Biochemist: The target is a bacterial BrnT family toxin, with this sequence: MRCTFEWDEKKNLTNQKKHGISFEEAQYAFADKKKIILFDLIHSKSEKRYFCITQIKRGIITVRFTYRTKKLRIFGAAFWRAGRKKYLVR

The starting nanobody is: QVQLQESGGGLVQAGGSLRLSCAASERSRAVPLYGWFRQGPGKEREFAAAIDDVFGDTYYADSVKGRFTISRDNDKNTVYLQMNSLKPDDTAVYYCAASLRLNVGLVGRPGFYDYWGQGTQVTVSS

In silico complex, binder last:
């Protein structure tokens, strides 16, 4: 997969404060060949939104993103207990 | 709930072509992964091709690379399998499948798919 990653830097800083995860770190997690991508049914109103459940050194995180025309936009990343469970039960 | 219905199977001579279609029922959600599997006489069900509806990537079994092409028509909610240069060994029931999860390492595993069609017979004569 080849794409351009993008995000709102203010949201990146807020995410680091709240969850201890930078969007740069979340970006690298997309290289995880074991990642699981799910459709975000609740928040997919005017655009398709997804979860990427993936492993980083510190554990299993869930990254919230959209993708269009080879641009991948990250708008959240956190440790999500249900996501960790889905990743470990394969 | 995803409902899948295959069509386009039939009898074709070796070297010929067929296009299979898989119509997916509409739901309020996107399905991230569709696959085609096949089961020949006396054989286990095996992976043929898959397409993800997240990044648009395609995946093929080695036995069909260069001859089969999977594609998707988003407007019609339909997945296609274009099969060219058909061989007698391609004779099988072809199944469409869908998964609510995308995991690249598991696209070839039947157990990873949650929903299945009833299958369409493809017979390639010599």
């Amino acid at each position: 997969m080849r794409c351009t990653f993008e995000w709102d830097e203010k949201k990146n800083l807020t995410n680091q404060k709240k969850h201890g995860i930078s969007f740069e770190e979340a970006q690298y997690a997309f290289a995880d060949k074991k990642k699981i991508i799910l459709f975000d049914l609740i928040h997919s109103k005017s655009e398709k939104r997804y979860f990427c459940i993936t492993q980083i050194k510190r554990g299993i995180i869930t990254v919230r993103f959209t993708y269009r025309t080879k641009k991948l936009r990250i708008f959240g990343a956190a440790f999500w207990r249900a996501g960790r469970k889905k990743y470990l039960v394969r | 709930q995803v409902q899948l219905q295959e069509s386009g199977g039939g009898l074709v001579q070796a070297g010929g072509s067929l296009r299979l279609s898989c119509a997916a029922s509409e739901r309020s959600r996107a399905v991230p992964l569709y696959g085609w599997f096949r089961q020949g006489p006396g054989k286990e069900r095996e992976f043929a091709a898959a397409i993800d509806d997240v990044f648009g990537d395609t995946y093929y079994a080695d036995s069909v690379k260069g001859r089969f092409t999977i594609s998707r028509d988003n407007d019609k909610n339909t997945v296609y399998l274009q099969m060219n240069s058909l061989k007698p060994d391609d004779t099988a029931v072809y199944y469409c499948a869908a998964s609510l999860r995308l995991n690249v390492g598991l696209v070839g595993r039947p157990g990873f798919y949650d929903y299945w069609g009833q299958g369409t017979q493809v017979t390639v004569s010599s």

How does it sit?

Structural biologist: All structures and binding effects here are model predictions, not experimental findings. Numbering is sequential along each chain. In CDR1, Arg29 and Ala30 lie against target Phe39. In CDR2, Asp53 forms a salt bridge with target Lys48, while Val54 and Phe55 cover a hydrophobic patch around target Ile37. In CDR3, Leu102 hydrogen-bonds to that isoleucine, backbone to backbone. Mutations are always the nanobody's, and each step modifies the template, the best design so far.

Biochemist: Take Ser28Gly+Phe55Tyr+Arg101Tyr. Ser28 grazes target Phe39 and Leu41, Phe55 rests on Met1, Ile37, Phe65 and Tyr67, and Arg101 on Ile36 and Leu38. Is predicted binding diminished?

Structural biologist: Yes, greatly, and no reliable placement emerges. Every CDR changes, so this step cannot assign blame.

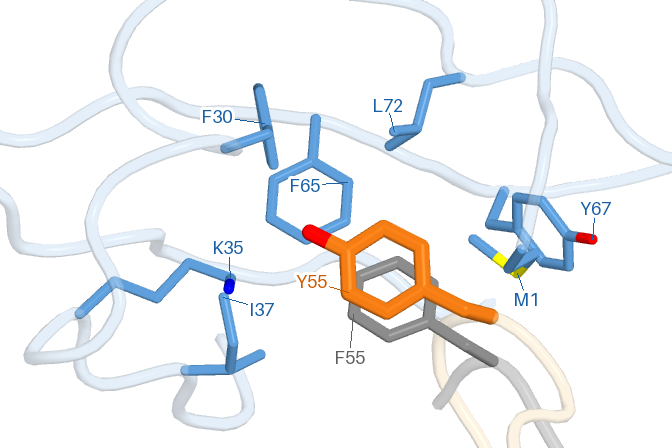
Phe55Tyr near target Ile37, Phe65 and Tyr67, with the old side chain gray, the new orange and target residues blue. Here and below, any dashes link polar atoms that lie close in one sampled model; the text follows the consensus of the predictions, so the two can differ.

Biochemist: In Ser28Phe+Asn103Lys, Ser28 changes along with Asn103, which brushes target Lys33 through Ile36 and Arg90. What is the predicted verdict: help, hindrance or neither?

Structural biologist: A hindrance. Phe28 finds no lasting partner. Lys103 contacts target Lys34 and Ile36 but approaches Arg90, and the like charges may repel.

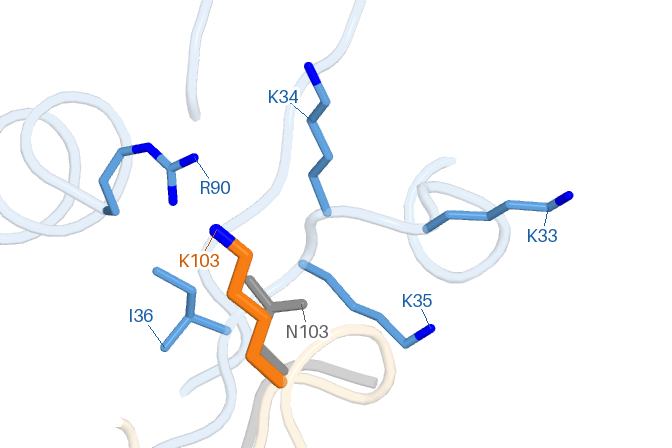
Asn103Lys near target Lys34, Ile36 and Arg90.

Biochemist: Ser28Asp+Phe55Leu+Arg101Ala alters the light Phe39 contact, the ring on the hydrophobic patch and the Ile36 and Leu38 contacts. Is it a predicted improvement or regression?

Structural biologist: A large regression, with no trustworthy pose. Smaller side chains at 55 and 101 may cover too little surface.

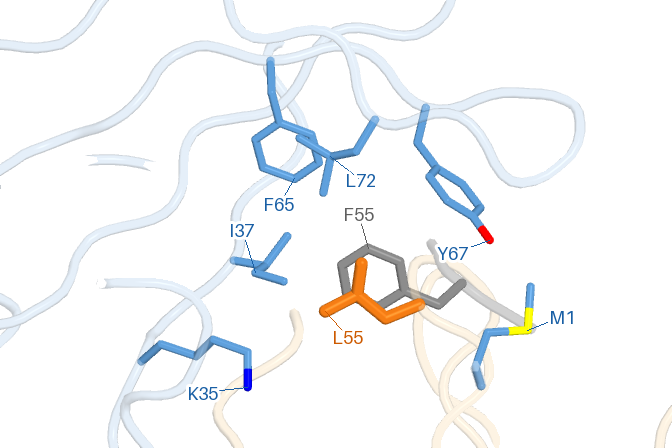
Phe55Leu near target Ile37, Phe65 and Tyr67.

Biochemist: Val104 in CDR3 has no stable target contact. Would Val104Tyr be expected to bind better or worse?

Structural biologist: Worse. The tyrosine only skims target Lys33 and Lys35, and Asn103 gains a hydrogen bond to the Lys34 backbone. Those contacts don't explain the decline.

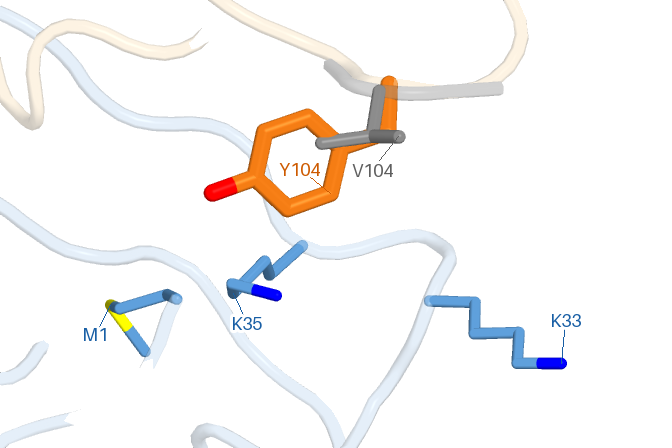
Val104Tyr near target Lys33 and Lys35.

Biochemist: Leu33Pro+Asn103Ser changes a CDR1 leucine with no regular partner and the asparagine beside the target's lysines. Does computed binding fall?

Structural biologist: Yes, steeply, and the pose becomes uncertain. Proline might distort CDR1, though it isn't tested alone.

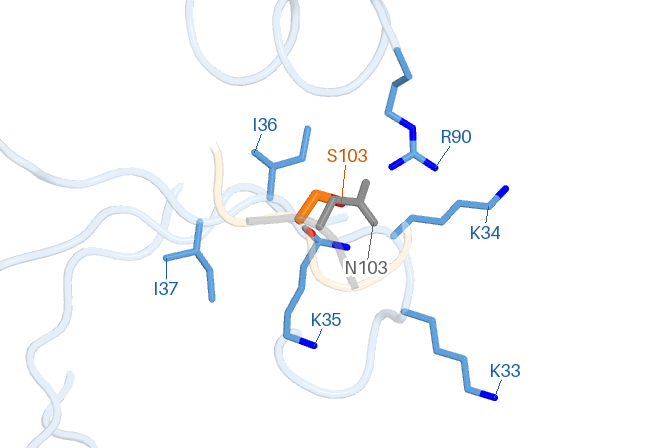
Asn103Ser overlaid on the template's pose, near target Lys35, Ile36 and Arg90.

Biochemist: In Pro32His+Asp53Ala+Asp57Ala, Pro32 grazes target Ile37, Asp53 pairs with Lys48, and Asp57 grazes Met1. Is that predicted to help or hinder?

Structural biologist: It hinders badly, leaving no dependable pose. Alanine cannot keep the salt bridge, one plausible cause.

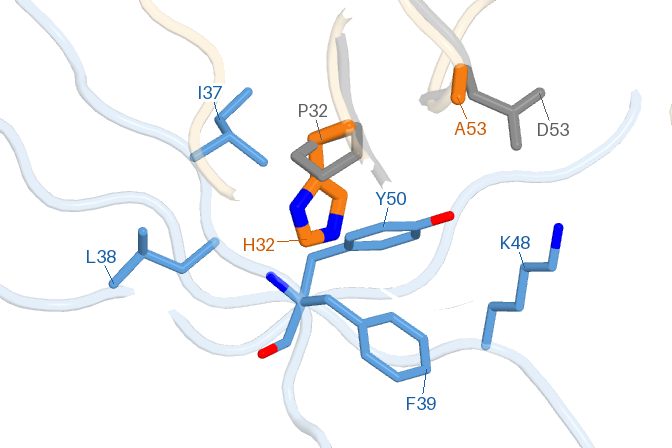
Pro32His and Asp53Ala overlaid on the template's pose, near target Ile37 and Lys48.

Biochemist: What about Phe55Tyr alone, on the patch of target Met1, Ile37, Phe65 and Tyr67? Improvement or regression in modelled binding?

Structural biologist: A severe regression, without a credible pose. Only a hydroxyl is added, so this greasy pocket probably lacks room or a polar partner for it.

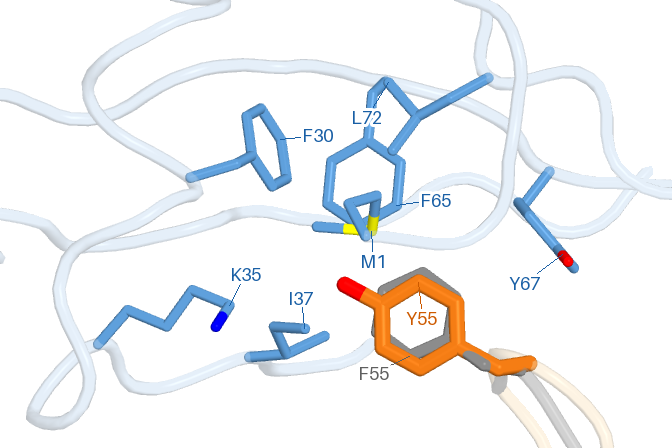
Phe55Tyr near target Met1, Ile37, Phe65 and Tyr67.

Biochemist: Asn103Ser+Val104Tyr changes the asparagine brushing target Lys35 and the valine lacking a partner. Should it bind better or worse?

Structural biologist: Better, by prediction, and it becomes the template. Ser103 hydrogen-bonds to the target's Lys35 backbone, while Tyr104 skims Lys33 and Lys35. Since Val104Tyr alone loses, serine makes the difference here, perhaps by letting the loop settle closer.

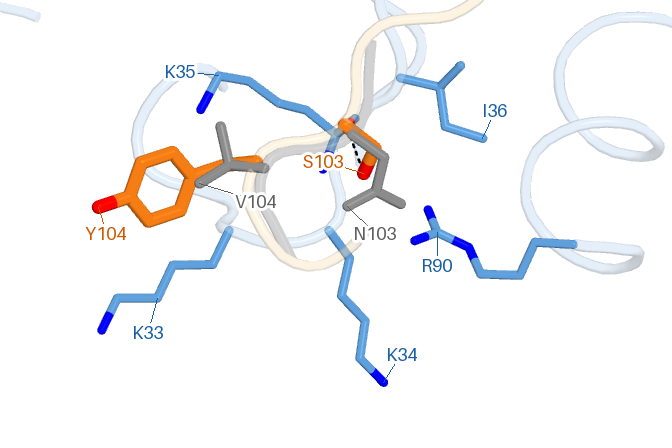
Asn103Ser and Val104Tyr near target Lys33, Lys34 and Lys35.

Biochemist: Asp53Glu+Tyr104Leu+Leu106Arg changes the partner of target Lys48, the tyrosine skimming Lys33 and Lys35, and a leucine grazing Arg90. Is predicted binding weakened?

Structural biologist: Yes. Glu53 loses the salt bridge and merely brushes target Tyr50, Leu104 grazes Lys35, and Arg106 sits near Lys34 and Arg90. The nanobody's Arg29 also leaves Phe39, and Ala30 leaves Lys48. Glutamate may be too long, and arginine unwelcome among positive charges.

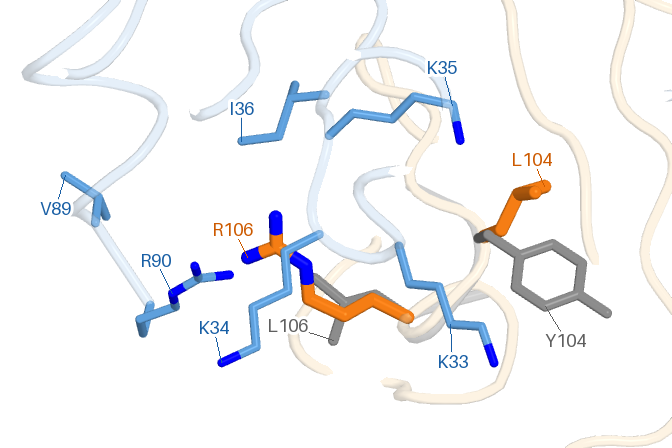
Leu106Arg and Tyr104Leu near target Lys34, Lys35 and Arg90.

Biochemist: Asp53Phe+Leu106Asn also replaces the residues meeting target Lys48 and Arg90. What is the computed verdict?

Structural biologist: A major hindrance, with the placement unresolved. Phenylalanine cannot balance the lysine's charge, which may contribute.

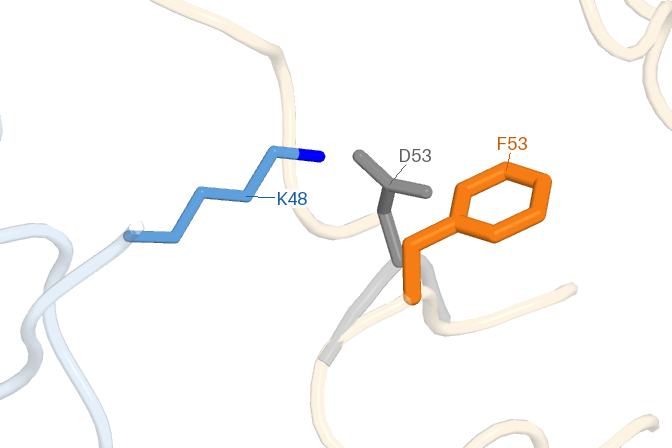
Asp53Phe overlaid on the template's pose, near target Lys48.

Biochemist: In Arg29Lys+Val54Phe+Phe55Trp, Arg29 lies on target Phe39, Val54 on Ile37, Tyr50 and Phe65, and Phe55 on the adjoining patch. Is it a predicted advance or setback?

Structural biologist: A big setback, and no convincing complex forms. Two enlarged neighbours may overcrowd the patch.

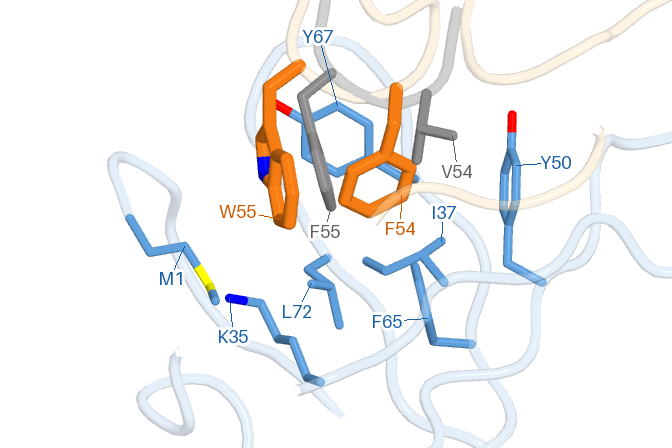
Phe55Trp and Val54Phe near target Ile37, Tyr50, Phe65 and Tyr67.

Biochemist: Ser28Asn+Phe55Tyr+Asp57Ser changes that same ring, plus residues grazing target Leu41 and Met1. Is expected binding better or worse?

Structural biologist: Far worse, with no reliable pose. Phe55Tyr alone does likewise, and the other mutations fail to rescue it.

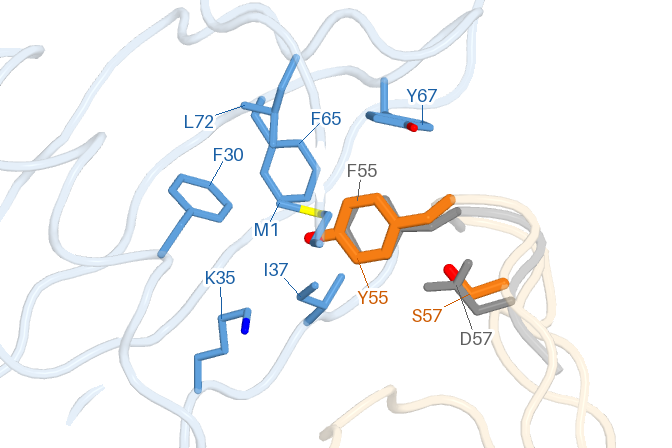
Phe55Tyr and Asp57Ser near target Met1, Phe65 and Tyr67.

Biochemist: In Ala30Asn+Pro32Val+Arg101Ile, Ala30 touches target Phe39 and Lys48, Pro32 now has no consistent partner, and Arg101 touches Ile36 and Leu38. Is modelled binding diminished?

Structural biologist: No, it is enhanced, and this becomes the template. Asn30 keeps target Phe39, Val32 nestles against Leu38 and Tyr50, and Ile101 brushes Ile36 and Ile37. The nanobody's Arg29 gains contact with Lys48 and hydrogen bonds to the Ser44 and Lys45 backbones, although Ser103 loses its bond to Lys35. A better-seated CDR1 may explain the gain, but the mutations share the credit.

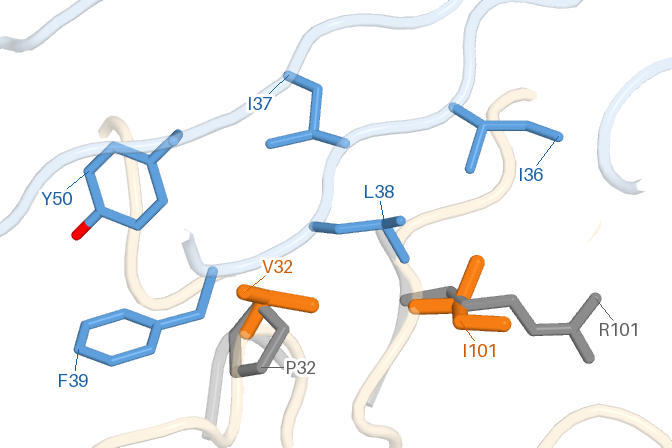
Arg101Ile and Pro32Val near target Ile36, Leu38 and Tyr50.

Biochemist: Ser103 now only grazes target Lys35, Ile36 and Arg90. Is Ser103Tyr predicted to help or hinder?

Structural biologist: It helps, and is carried forward. Tyr103 lies against target Ile36 and Arg90. Its ring probably covers nonpolar surface that serine cannot reach, and aromatic rings pair well with arginine.

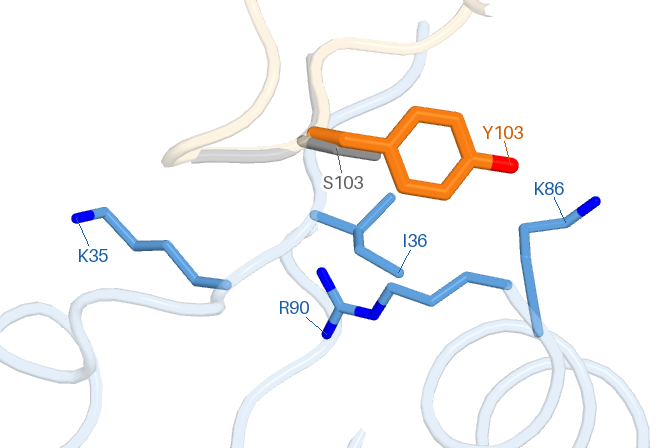
Ser103Tyr near target Ile36 and Arg90.

Biochemist: Val32Pro+Tyr103Ser restores earlier residues where valine meets target Leu38 and Tyr50, and tyrosine meets Ile36 and Arg90. Computed improvement or regression?

Structural biologist: A large regression. Pro32 just grazes target Ile37, and Ser103 hydrogen-bonds to Arg90. The nanobody's Asn30 and Ile101 pick up Leu41 and Ile36 respectively, but Arg29 loses Phe39 and both backbone bonds. That suggests Val32 helps position CDR1.

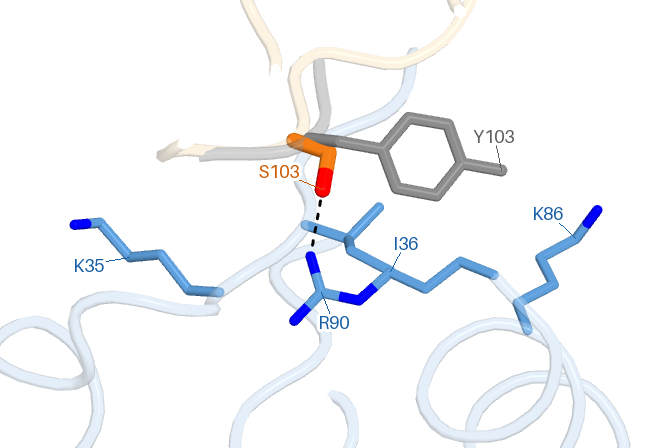
Tyr103Ser near target Ile36 and Arg90.

Biochemist: In Phe55Tyr+Tyr103Asp, Phe55 covers its patch, now including target Leu72, and Tyr103 covers Ile36 and Arg90. Is predicted binding better or worse?

Structural biologist: Much worse. Asp103 forms a salt bridge with target Arg90 and Ile101 gains Leu38, but Tyr55 loses Phe65 and Leu72. The nanobody's Val32 also leaves Leu38, and Tyr104 loses a backbone hydrogen bond with Lys35. Given the damage Phe55Tyr does alone, aspartate's own effect is unclear.

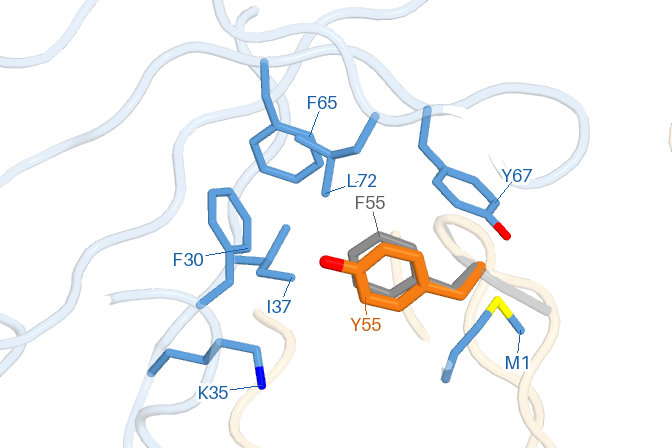
Phe55Tyr near target Phe65, Tyr67 and Leu72.

Biochemist: Which design comes out best?

Structural biologist: The one carrying Ala30Asn+Pro32Val+Arg101Ile+Asn103Tyr+Val104Tyr, predicted to bind far better than the start, with a confidently modelled interface: QVQLQESGGGLVQAGGSLRLSCAASERSRNVVLYGWFRQGPGKEREFAAAIDDVFGDTYYADSVKGRFTISRDNDKNTVYLQMNSLKPDDTAVYYCAASLILYYGLVGRPGFYDYWGQGTQVTVSS

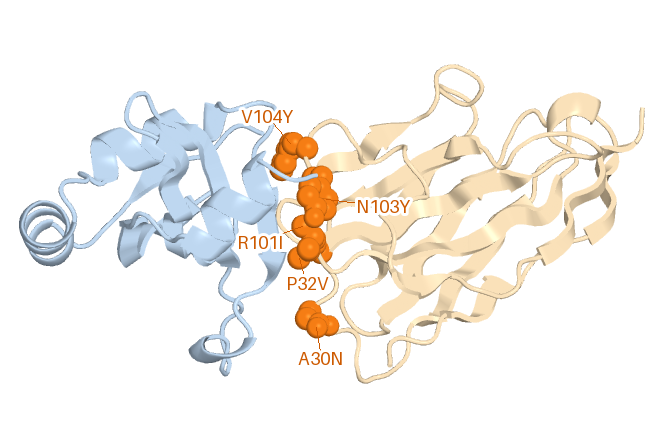
The final complex, with the target pale blue, the nanobody pale orange and side chains differing from the start as orange spheres.

Biochemist: So what does this target want?

Structural biologist: The predictions favor hydrophobic coverage of the strand around target Ile37, with polar anchors alongside. In CDR2, they favor Val54 and Phe55 on the nonpolar patch, and Asp53 opposite target Lys48. In CDR1, Val32 meets target Leu38 and Tyr50, Asn30 meets Phe39, and Arg29 reaches the Ser44 and Lys45 backbones. In CDR3, Leu102 and Tyr104 bond backbone to backbone with target Ile37 and Lys35, Ile101 contacts Lys86, and an aromatic Tyr103 covers Ile36 and Arg90.

They most clearly disfavor tyrosine at 55. On evidence from combined mutations only, they also argue against resizing the side chains at 54 and 55, replacing Asp53, placing proline at 32 or 33, and bringing positive charge near target Arg90.